Substitutions in a nanobody designed against the RCK C-terminal domain of YidE

Target, the RCK C-terminal domain of putative transport protein YidE from Escherichia coli O157:H7: QQHESSRTNGGALIKTINIRVENPNLHDLAIKDVPILNGDKIICSRLKREETLKVPSPDTIIQLGDLLHLVGQPADLHNAQLVIGQ

Starting binder, a 123-residue nanobody (VHH): EVQLLESGGGEVQPGGSLRLSCAASGFTLGDNAMSWYRQAPGKQREWVSTIGRSGTTYYAESVKGRFTISRDNAKNTLYLQMSSLRAEDTAVYYCATRDLYRWDPLGFPYVYWGQGTLVTVKP

The two are predicted to dock like this:
Amino acid sequence: QQHESSRTNGGALIKTINIRVENPNLHDLAIKDVPILNGDKIICSRLKREETLKVPSPDTIIQLGDLLHLVGQPADLHNAQLVIGQ
Amino acid sequence: EVQLLESGGGEVQPGGSLRLSCAASGFTLGDNAMSWYRQAPGKQREWVSTIGRSGTTYYAESVKGRFTISRDNAKNTLYLQMSSLRAEDTAVYYCATRDLYRWDPLGFPYVYWGQGTLVTVKP
């Protein structure tokens, strides 16, 4: 279930969302190897898998069903939802 | 060149079973996540199941407990064992895998698709 919040960082609007990994084509990839997650536009600050919440690193492998807490600008987060899932 | 070829579809009565196969060529099947999808007439293609490189399996809720995904790395072949089939399972079934390296400009991975095999479950 999505939860959206807002804050300002350097004059830009920054929001957070939780999205579930629903795209099977992203299964078994490290965060650093997923273009929408590998850059300065979106930060994955938390990953929840089954009931375990953790702080991922660039090397963390994502799996179908993971819940990702993403931080970024609204347009970038919208694109992440299209690629990754809801 | 990557190619995926599905087989094993056919007609079956409700409650029946079928095993689908997907022969892969041009890559090593066990090095990549592999998926089954299906598309019923007039509907969007939907995800059915995925097996990851480690062998971990995932299923859509509508098929959980009835379908089993597996692979034989020596034969470079993916399987879907379907049991307790229902009329709603009628569809063309496709196997698919992502390209390991290529991404489109919007950030989607390129995907290889087979041609599909038809499964018909009689009403």
């Amino acid at each position: 279930q999505q939860h959206e919040s807002s804050r300002t960082n350097g004059g830009a609007l920054i929001k957070t969302i939780n999205i579930r990994v629903e795209n099977p084509n992203l299964h078994d990839l490290a965060i650093k190897d997923v273009p929408i997650l590998n850059g300065d536009k979106i930060i994955c600050s938390r990953l929840k898998r089954e009931e375990t919440l953790k702080v991922p690193s660039p090397d963390t492998i994502i799996q179908l069903g993971d819940l990702l807490h993403l931080v970024g600008q609204p347009a970038d987060l919208h694109n992440a939802q299209l690629v990754i899932g809801q | 060149e990557v190619q995926l070829l599905e087989s094993g579809g056919g007609e079956v009565q409700p409650g029946g079973s079928l095993r689908l196969s997907c022969a892969a060529s041009g890559f090593t099947l066990g090095d990549n996540a592999m998926s089954w999808y299906r598309q019923a007439p007039g509907k969007q293609r939907e995800w059915v199941s995925t097996i990851g490189r480690s062998g971990t399996t995932y299923y859509a809720e509508s098929v959980k407990g009835r379908f089993t995904i597996s692979r034989d790395n020596a034969k470079n072949t993916l399987y879907l064992q379907m049991s307790s089939l229902r009329a709603e399972d009628t569809a063309v079934y496709y196997c698919a895998t992502r390209d390991l390296y290529r991404w489109d400009p919007l950030g989607f991975p390129y995907v290889y698709w087979g041609q599909g095999t038809l499964v018909t479950v009689k009403p």

The target site comprised helical residues P24, N25 and L26, the following loop from H27 to A30, the stretch from D33 to I36, loop residues Q63 and L64, and helical residues L82 and V83. In the starting model, the binder's CDR2 and framework residue W47 lay against target P24, H27, D28 and L64. CDR3 reached across target N25, L26 and L29 to V34, P35, L82 and V83.

All structures and binding effects described here were computational predictions, and experiments might show something different. Each round compared a variant with the parent, meaning the best design up to that point. All substitutions were in the binder.

In round 1, mutant R98K showed greatly diminished predicted binding. In the parent, CDR3 residue R98 hydrogen-bonded to the backbone of target N25 and H27 and rested against N25 and L29. With lysine, the complex could not be modelled reliably. Lysine keeps the positive charge but lacks arginine's reach and its flat array of hydrogen-bond donors, so charge alone appeared insufficient here.

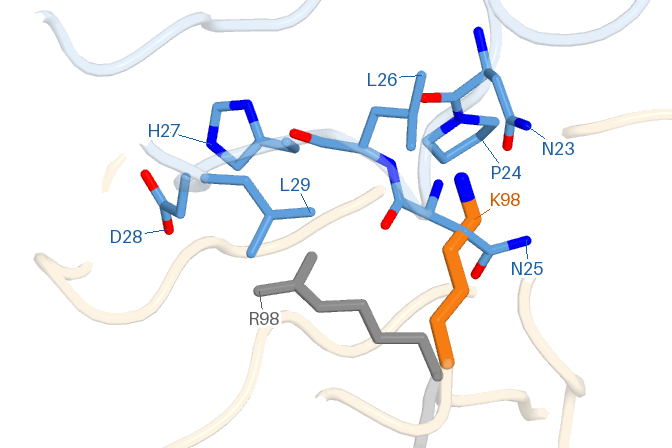
R98K is overlaid on the parent's pose beside target N25, H27 and L29, with the old side chain in gray, the new one in orange and target residues in blue. Here and below, any dashes link polar atoms that lie close in one sampled model; the text counts only contacts that most of the models share.

In round 2, predicted binding after F108W was far worse than that of the parent. F108, in CDR3, lay against the nonpolar side chains of target L82 and V83, whereas the tryptophan variant had no dependable placement. Both residues are aromatic and hydrophobic, which suggested that the larger double ring fitted this patch poorly.

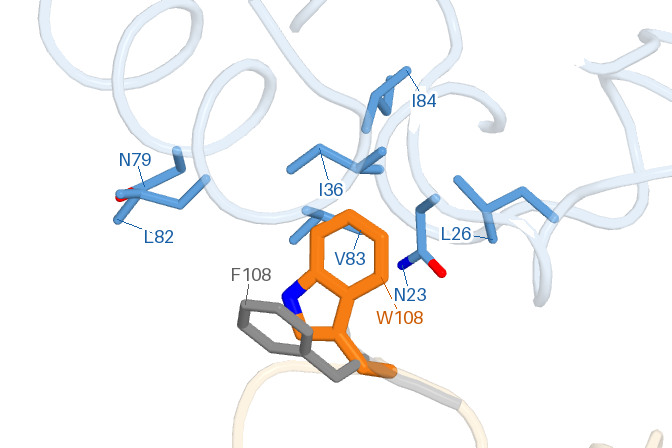
F108W is overlaid on the parent's pose near target L26, I36, L82 and V83.

With F108Y in place in round 3, computed binding stayed about level. The tyrosine kept the contact with target V83 and exchanged L82 for N23. Elsewhere, binder A33 gained contact with target H27, and binder T50 with target P24. A single aromatic ring thus seemed acceptable even with a hydroxyl, but it offered no clear advantage and F108 was retained.

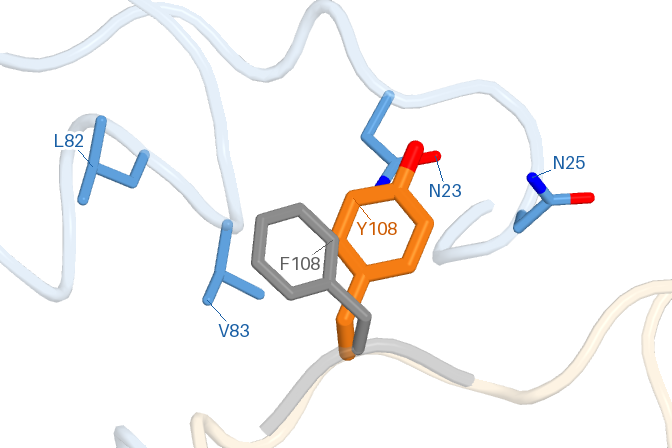
F108Y is shown with target N23, N25, L82 and V83.

In round 4, V111Y was predicted to make the nanobody a much poorer binder than the parent. The compact valine in CDR3 had touched target N25, and the variant yielded no trustworthy bound structure. A tyrosine ring may have needed more room than was available beside that helical turn.

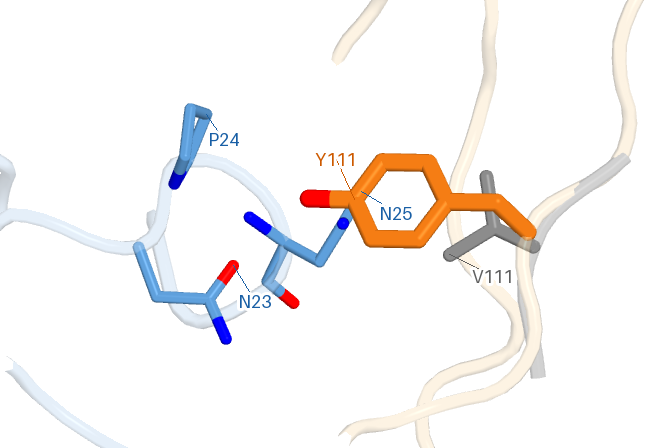
V111Y is overlaid on the parent's pose next to target N23, P24 and N25.

Mutant P109H, in round 5, had sharply diminished predicted binding. P109 in CDR3 sat against target N25 and L26, while the histidine's contacts could not be assigned with confidence. The substitution replaced a small nonpolar ring with a larger polar one and released a backbone constraint, and either change could have disturbed the fit.

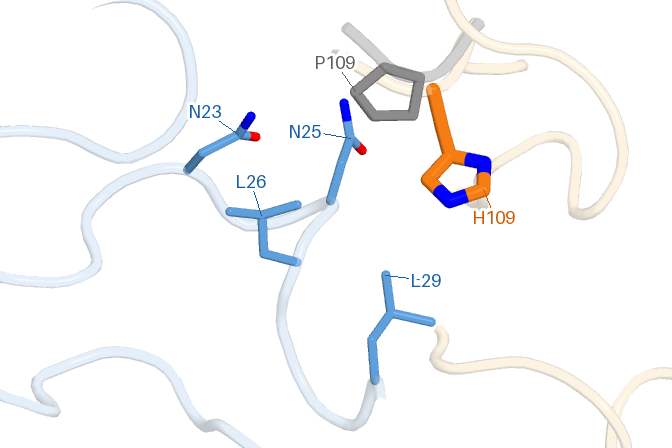
P109H is shown with target N23, N25, L26 and L29.

In round 6, modelled binding after G52A was worse than that of the parent. G52 in CDR2 only grazed target H27 and D28, and the variant's position on the target was uncertain. Such light contact did not explain the loss, although glycine may have allowed a close approach or a backbone shape that a methyl group hindered.

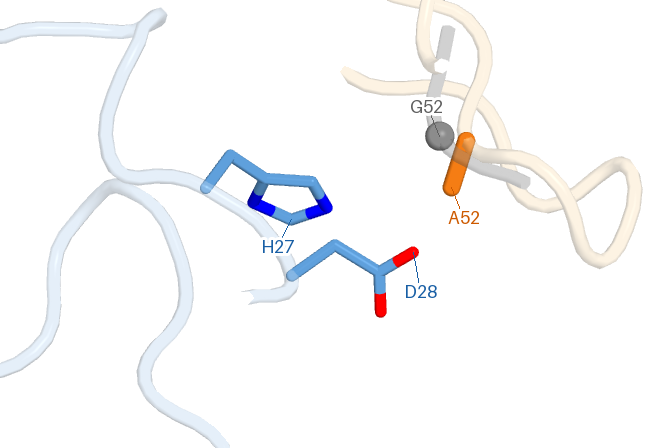
G52A is shown beside target H27 and D28.

With R98Y in place in round 7, predicted binding fell steeply. The arginine that bonded to the backbone of target N25 and H27 was gone, and no reliable arrangement emerged in its absence. A rigid aromatic side chain was probably ill suited to following arginine's path along this stretch of the target.

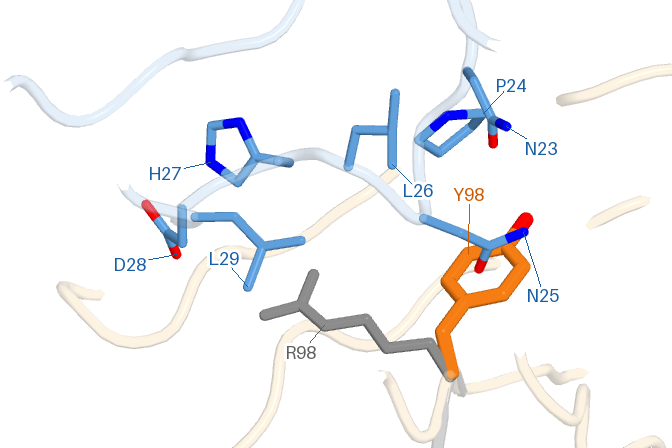
R98Y is overlaid on the parent's pose along target residues N23 to L29.

In round 8, W103M was predicted to leave a much poorer binder than the parent. W103 in CDR3 spread over a nonpolar surface formed by target L26, L29, V34 and P35. The methionine variant could not be placed with confidence. Although hydrophobic, methionine is narrow and flexible, and it presumably could not cover this surface as the broad indole ring did.

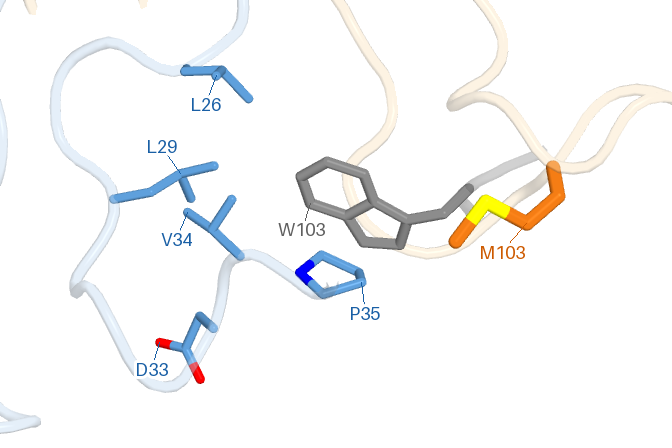
W103M is overlaid on the parent's pose among target L26, L29, D33, V34 and P35.

Mutant A33T, in round 9, showed enhanced predicted binding. A33 in CDR1 had scarcely reached target H27 and D28. Threonine rested against H27 and hydrogen-bonded both to the H27 backbone and to D28. Its hydroxyl seemed to supply a partner for this polar loop while adding little bulk. A33T was carried forward, and this variant replaced the starting design as the parent.

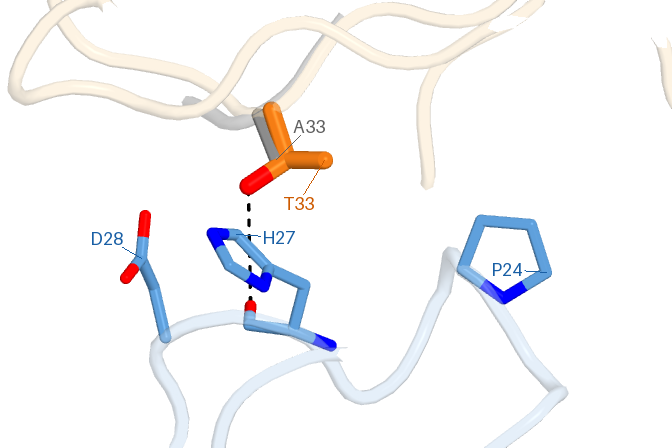
A33T is shown with target P24, H27 and D28.

In round 10, predicted binding after G52L was far worse than that of the new parent. The glycine still lay in marginal contact with target H27 and D28, and the leucine variant gave no credible model of the complex. As with alanine, the result suggested little tolerance for a side chain at this point in CDR2.

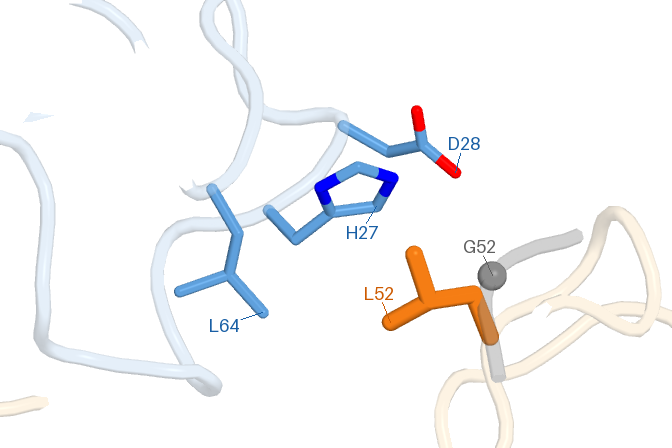
G52L is shown with target H27, D28 and L64.

With G52A in place in round 11, this time alongside T33, computed binding fell sharply. Glycine's faint contact with target H27 and D28 again gave way to an uncertain placement. Alanine was therefore unfavorable in both backgrounds, strengthening the inference that this position depended on glycine's small size or backbone freedom.

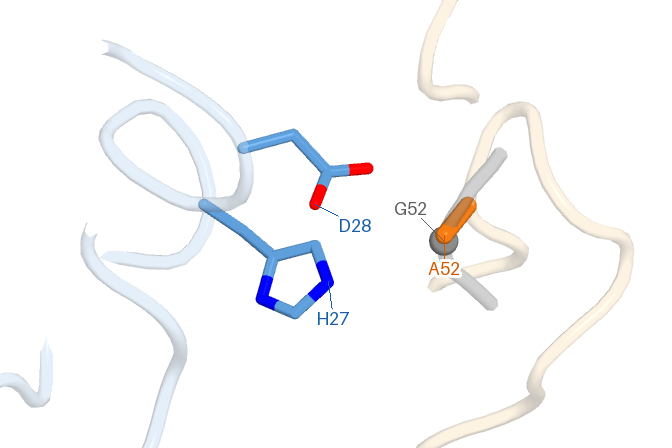
G52A is shown next to target loop residues H27 and D28.

In round 12, Y58G was predicted to leave binding essentially unchanged from the parent. Y58 in CDR2 had lain against target H27 and L64, and glycine made no persistent contact. Nearby, binder W47 picked up target L64, binder T50 picked up target H27, and the backbone of binder S54 hydrogen-bonded to target D28. Meanwhile, binder T33 lost its packing against H27, and binder R53 lost its packing and salt bridge with D28. These shifts may have offset one another, leaving the aromatic ring dispensable. The substitution was not kept.

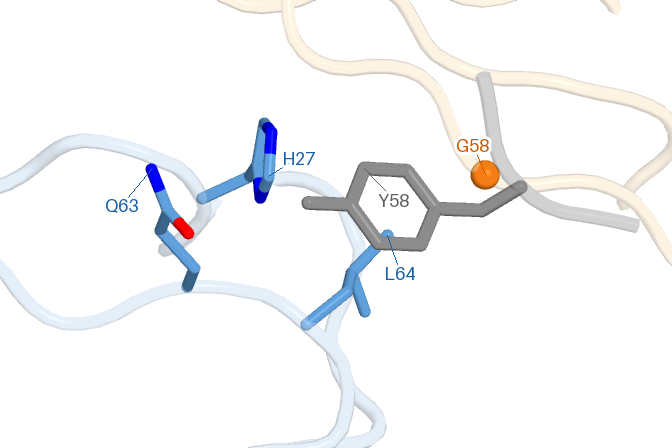
Y58G is shown with target H27, Q63 and L64.

Mutant W103N, in round 13, had greatly diminished modelled binding. The tryptophan had covered target L26, L29, V34 and P35, and no dependable complex was obtained with asparagine. A short polar amide is a poor match for those hydrocarbon side chains. Together with the methionine result, this pointed to a need for a large, flat, nonpolar face.

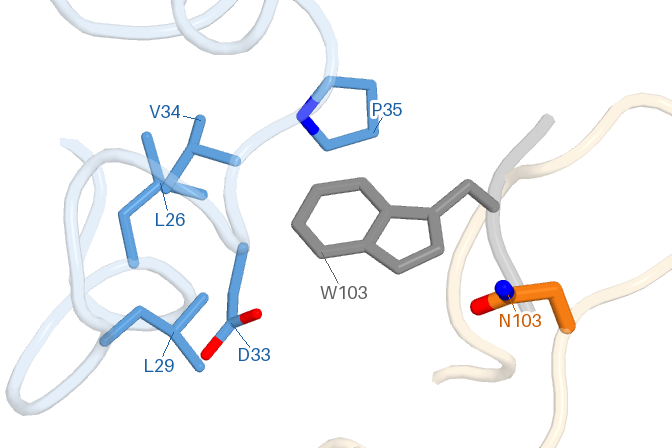
W103N is overlaid on the parent's pose among target L26, L29, D33, V34 and P35.

In round 14, predicted binding after G107D was far worse than that of the parent. G107 in CDR3 only brushed target V83, and the variant's binding mode was unresolved. Aspartate may have brought a charge too near a nonpolar patch, or the loss of glycine may have altered the loop just before binder F108.

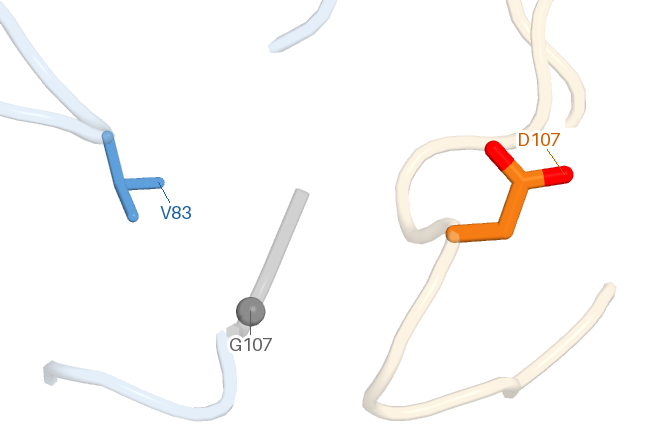
G107D is overlaid on the parent's pose beside target V83.

With G107L in place in round 15, predicted binding dropped steeply. Leucine is chemically compatible with target V83, which the glycine had lightly touched, yet this variant also lacked a reliable placement. Because charged and nonpolar replacements both fared badly, crowding or backbone strain was a likelier common cause than charge.

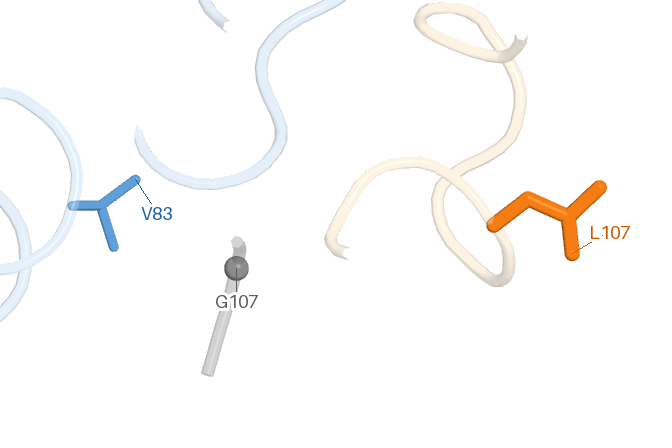
G107L is overlaid on the parent's pose beside target V83.

In round 16, L106Y was predicted to give a poorer binder than the parent. At this CDR3 position, leucine and tyrosine alike made only glancing contact with target V83. The contacts did not account for the decline.

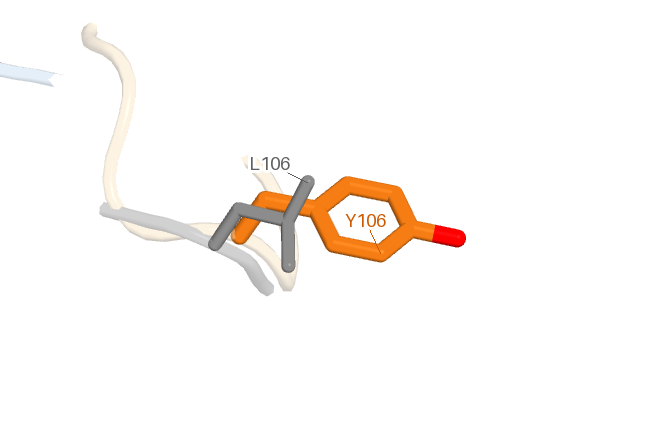
L106Y is shown with no target residue close enough to be drawn.

Mutant R98S, in round 17, showed strongly diminished computed binding. Arginine had bonded to the backbone of target N25 and H27 and leaned on N25 and L29, while the serine variant could not be positioned reliably. Serine was probably too short to reproduce those interactions and, like lysine and tyrosine, seemed to offer nothing in compensation.

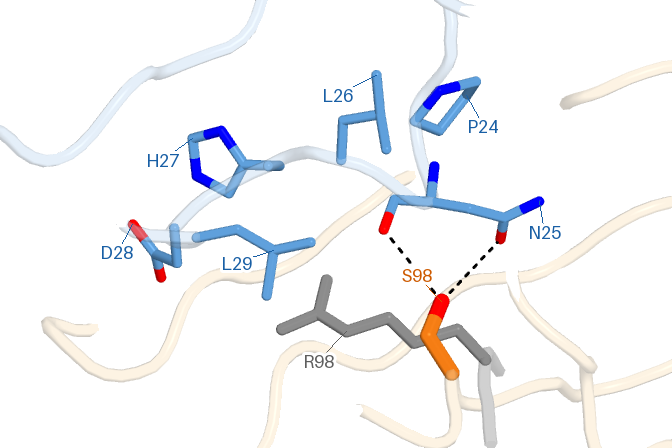
R98S is shown along target residues P24 to L29.

In round 18, predicted binding after Y58K was better than that of the parent. Lysine preserved the tyrosine's contacts with target H27 and L64 and added a hydrogen bond to the L64 backbone. The surrounding changes matched those seen with Y58G: binder W47, T50 and S54 gained contacts with target L64, H27 and D28, respectively, while binder T33 lost its packing against H27 and binder R53 its packing and salt bridge with D28. Since glycine produced those shifts without a benefit, the gain probably came from lysine itself, whose aliphatic stem can lie against side chains while its amine reaches a backbone carbonyl. Y58K joined A33T in the parent.

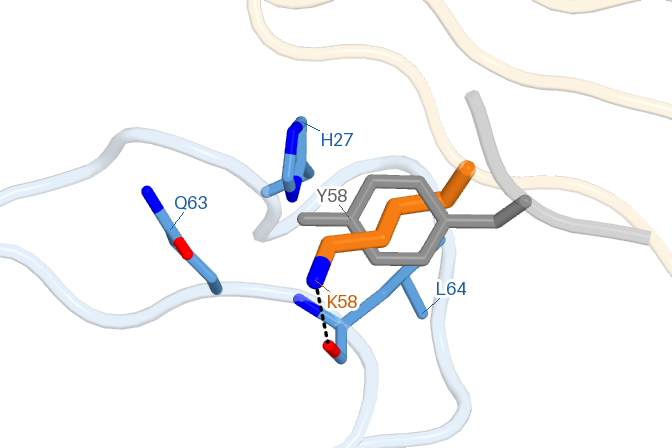
Y58K is shown with target H27, Q63 and L64.

With R98P in place in round 19, predicted binding rose. In this parent, R98 touched target N25 and L29 and hydrogen-bonded to the N25 backbone, but no longer to that of H27. Proline kept only the packing against N25, and binder L100 took up contact with target L29. The contacts alone did not explain why proline helped where lysine, tyrosine and serine had not. Its ring may have held CDR3 in a suitable shape, making up for the lost arginine in a way the others could not. Those variants were made before Y58K, however, so the background may also have mattered. R98P was retained.

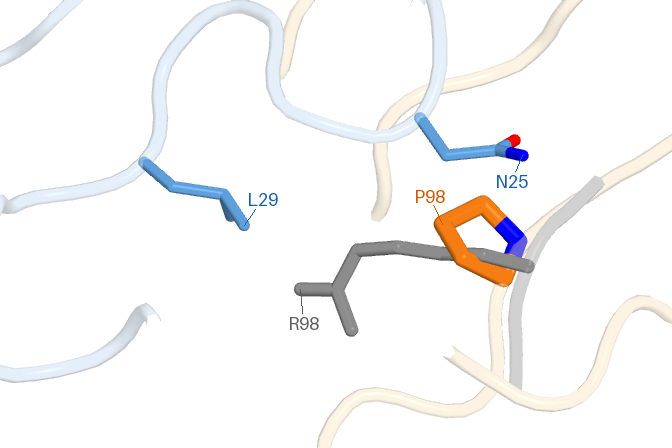
R98P is shown with target N25 and L29.

The best design of the series, A33T/Y58K/R98P, had a confidently modelled interface and was predicted to bind far better than the starting design: EVQLLESGGGEVQPGGSLRLSCAASGFTLGDNTMSWYRQAPGKQREWVSTIGRSGTTKYAESVKGRFTISRDNAKNTLYLQMSSLRAEDTAVYYCATPDLYRWDPLGFPYVYWGQGTLVTVKP

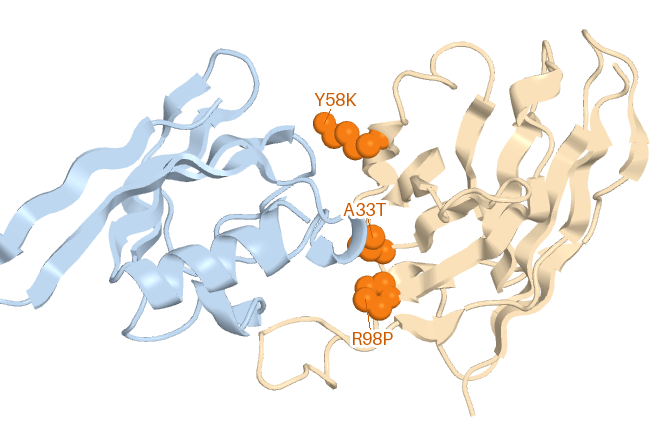
The whole complex is shown with the target in pale blue, the binder in pale orange and the A33T/Y58K/R98P side chains as orange spheres.

Overall, the predictions favored a binder that met the target's polar loop with hydrogen bonds and its nonpolar patches with rings. Target H27 and D28 were engaged by a small hydroxyl-bearing residue at binder position 33 and by binder T50, R53, S54 and T56, often through backbone atoms. Target L64 was best served by binder W47 together with a lysine at 58, which could both pack and reach the backbone. In CDR3, the preferred residues were a broad tryptophan at 103 over target L26, L29 and P35, a single aromatic ring at 108 beside target V83, and prolines at 98 and 109 against target N25, with binder L100 covering target L29. Arginine was the only other workable residue among those examined at 98.

The predictions argued against lysine, tyrosine or serine at binder position 98, smaller side chains at 103, tryptophan at 108, histidine at 109, and tyrosine at 106 or 111. They also favored keeping glycine at 52 and 107, where every replacement tried lowered predicted binding even though the glycines themselves hardly touched the target.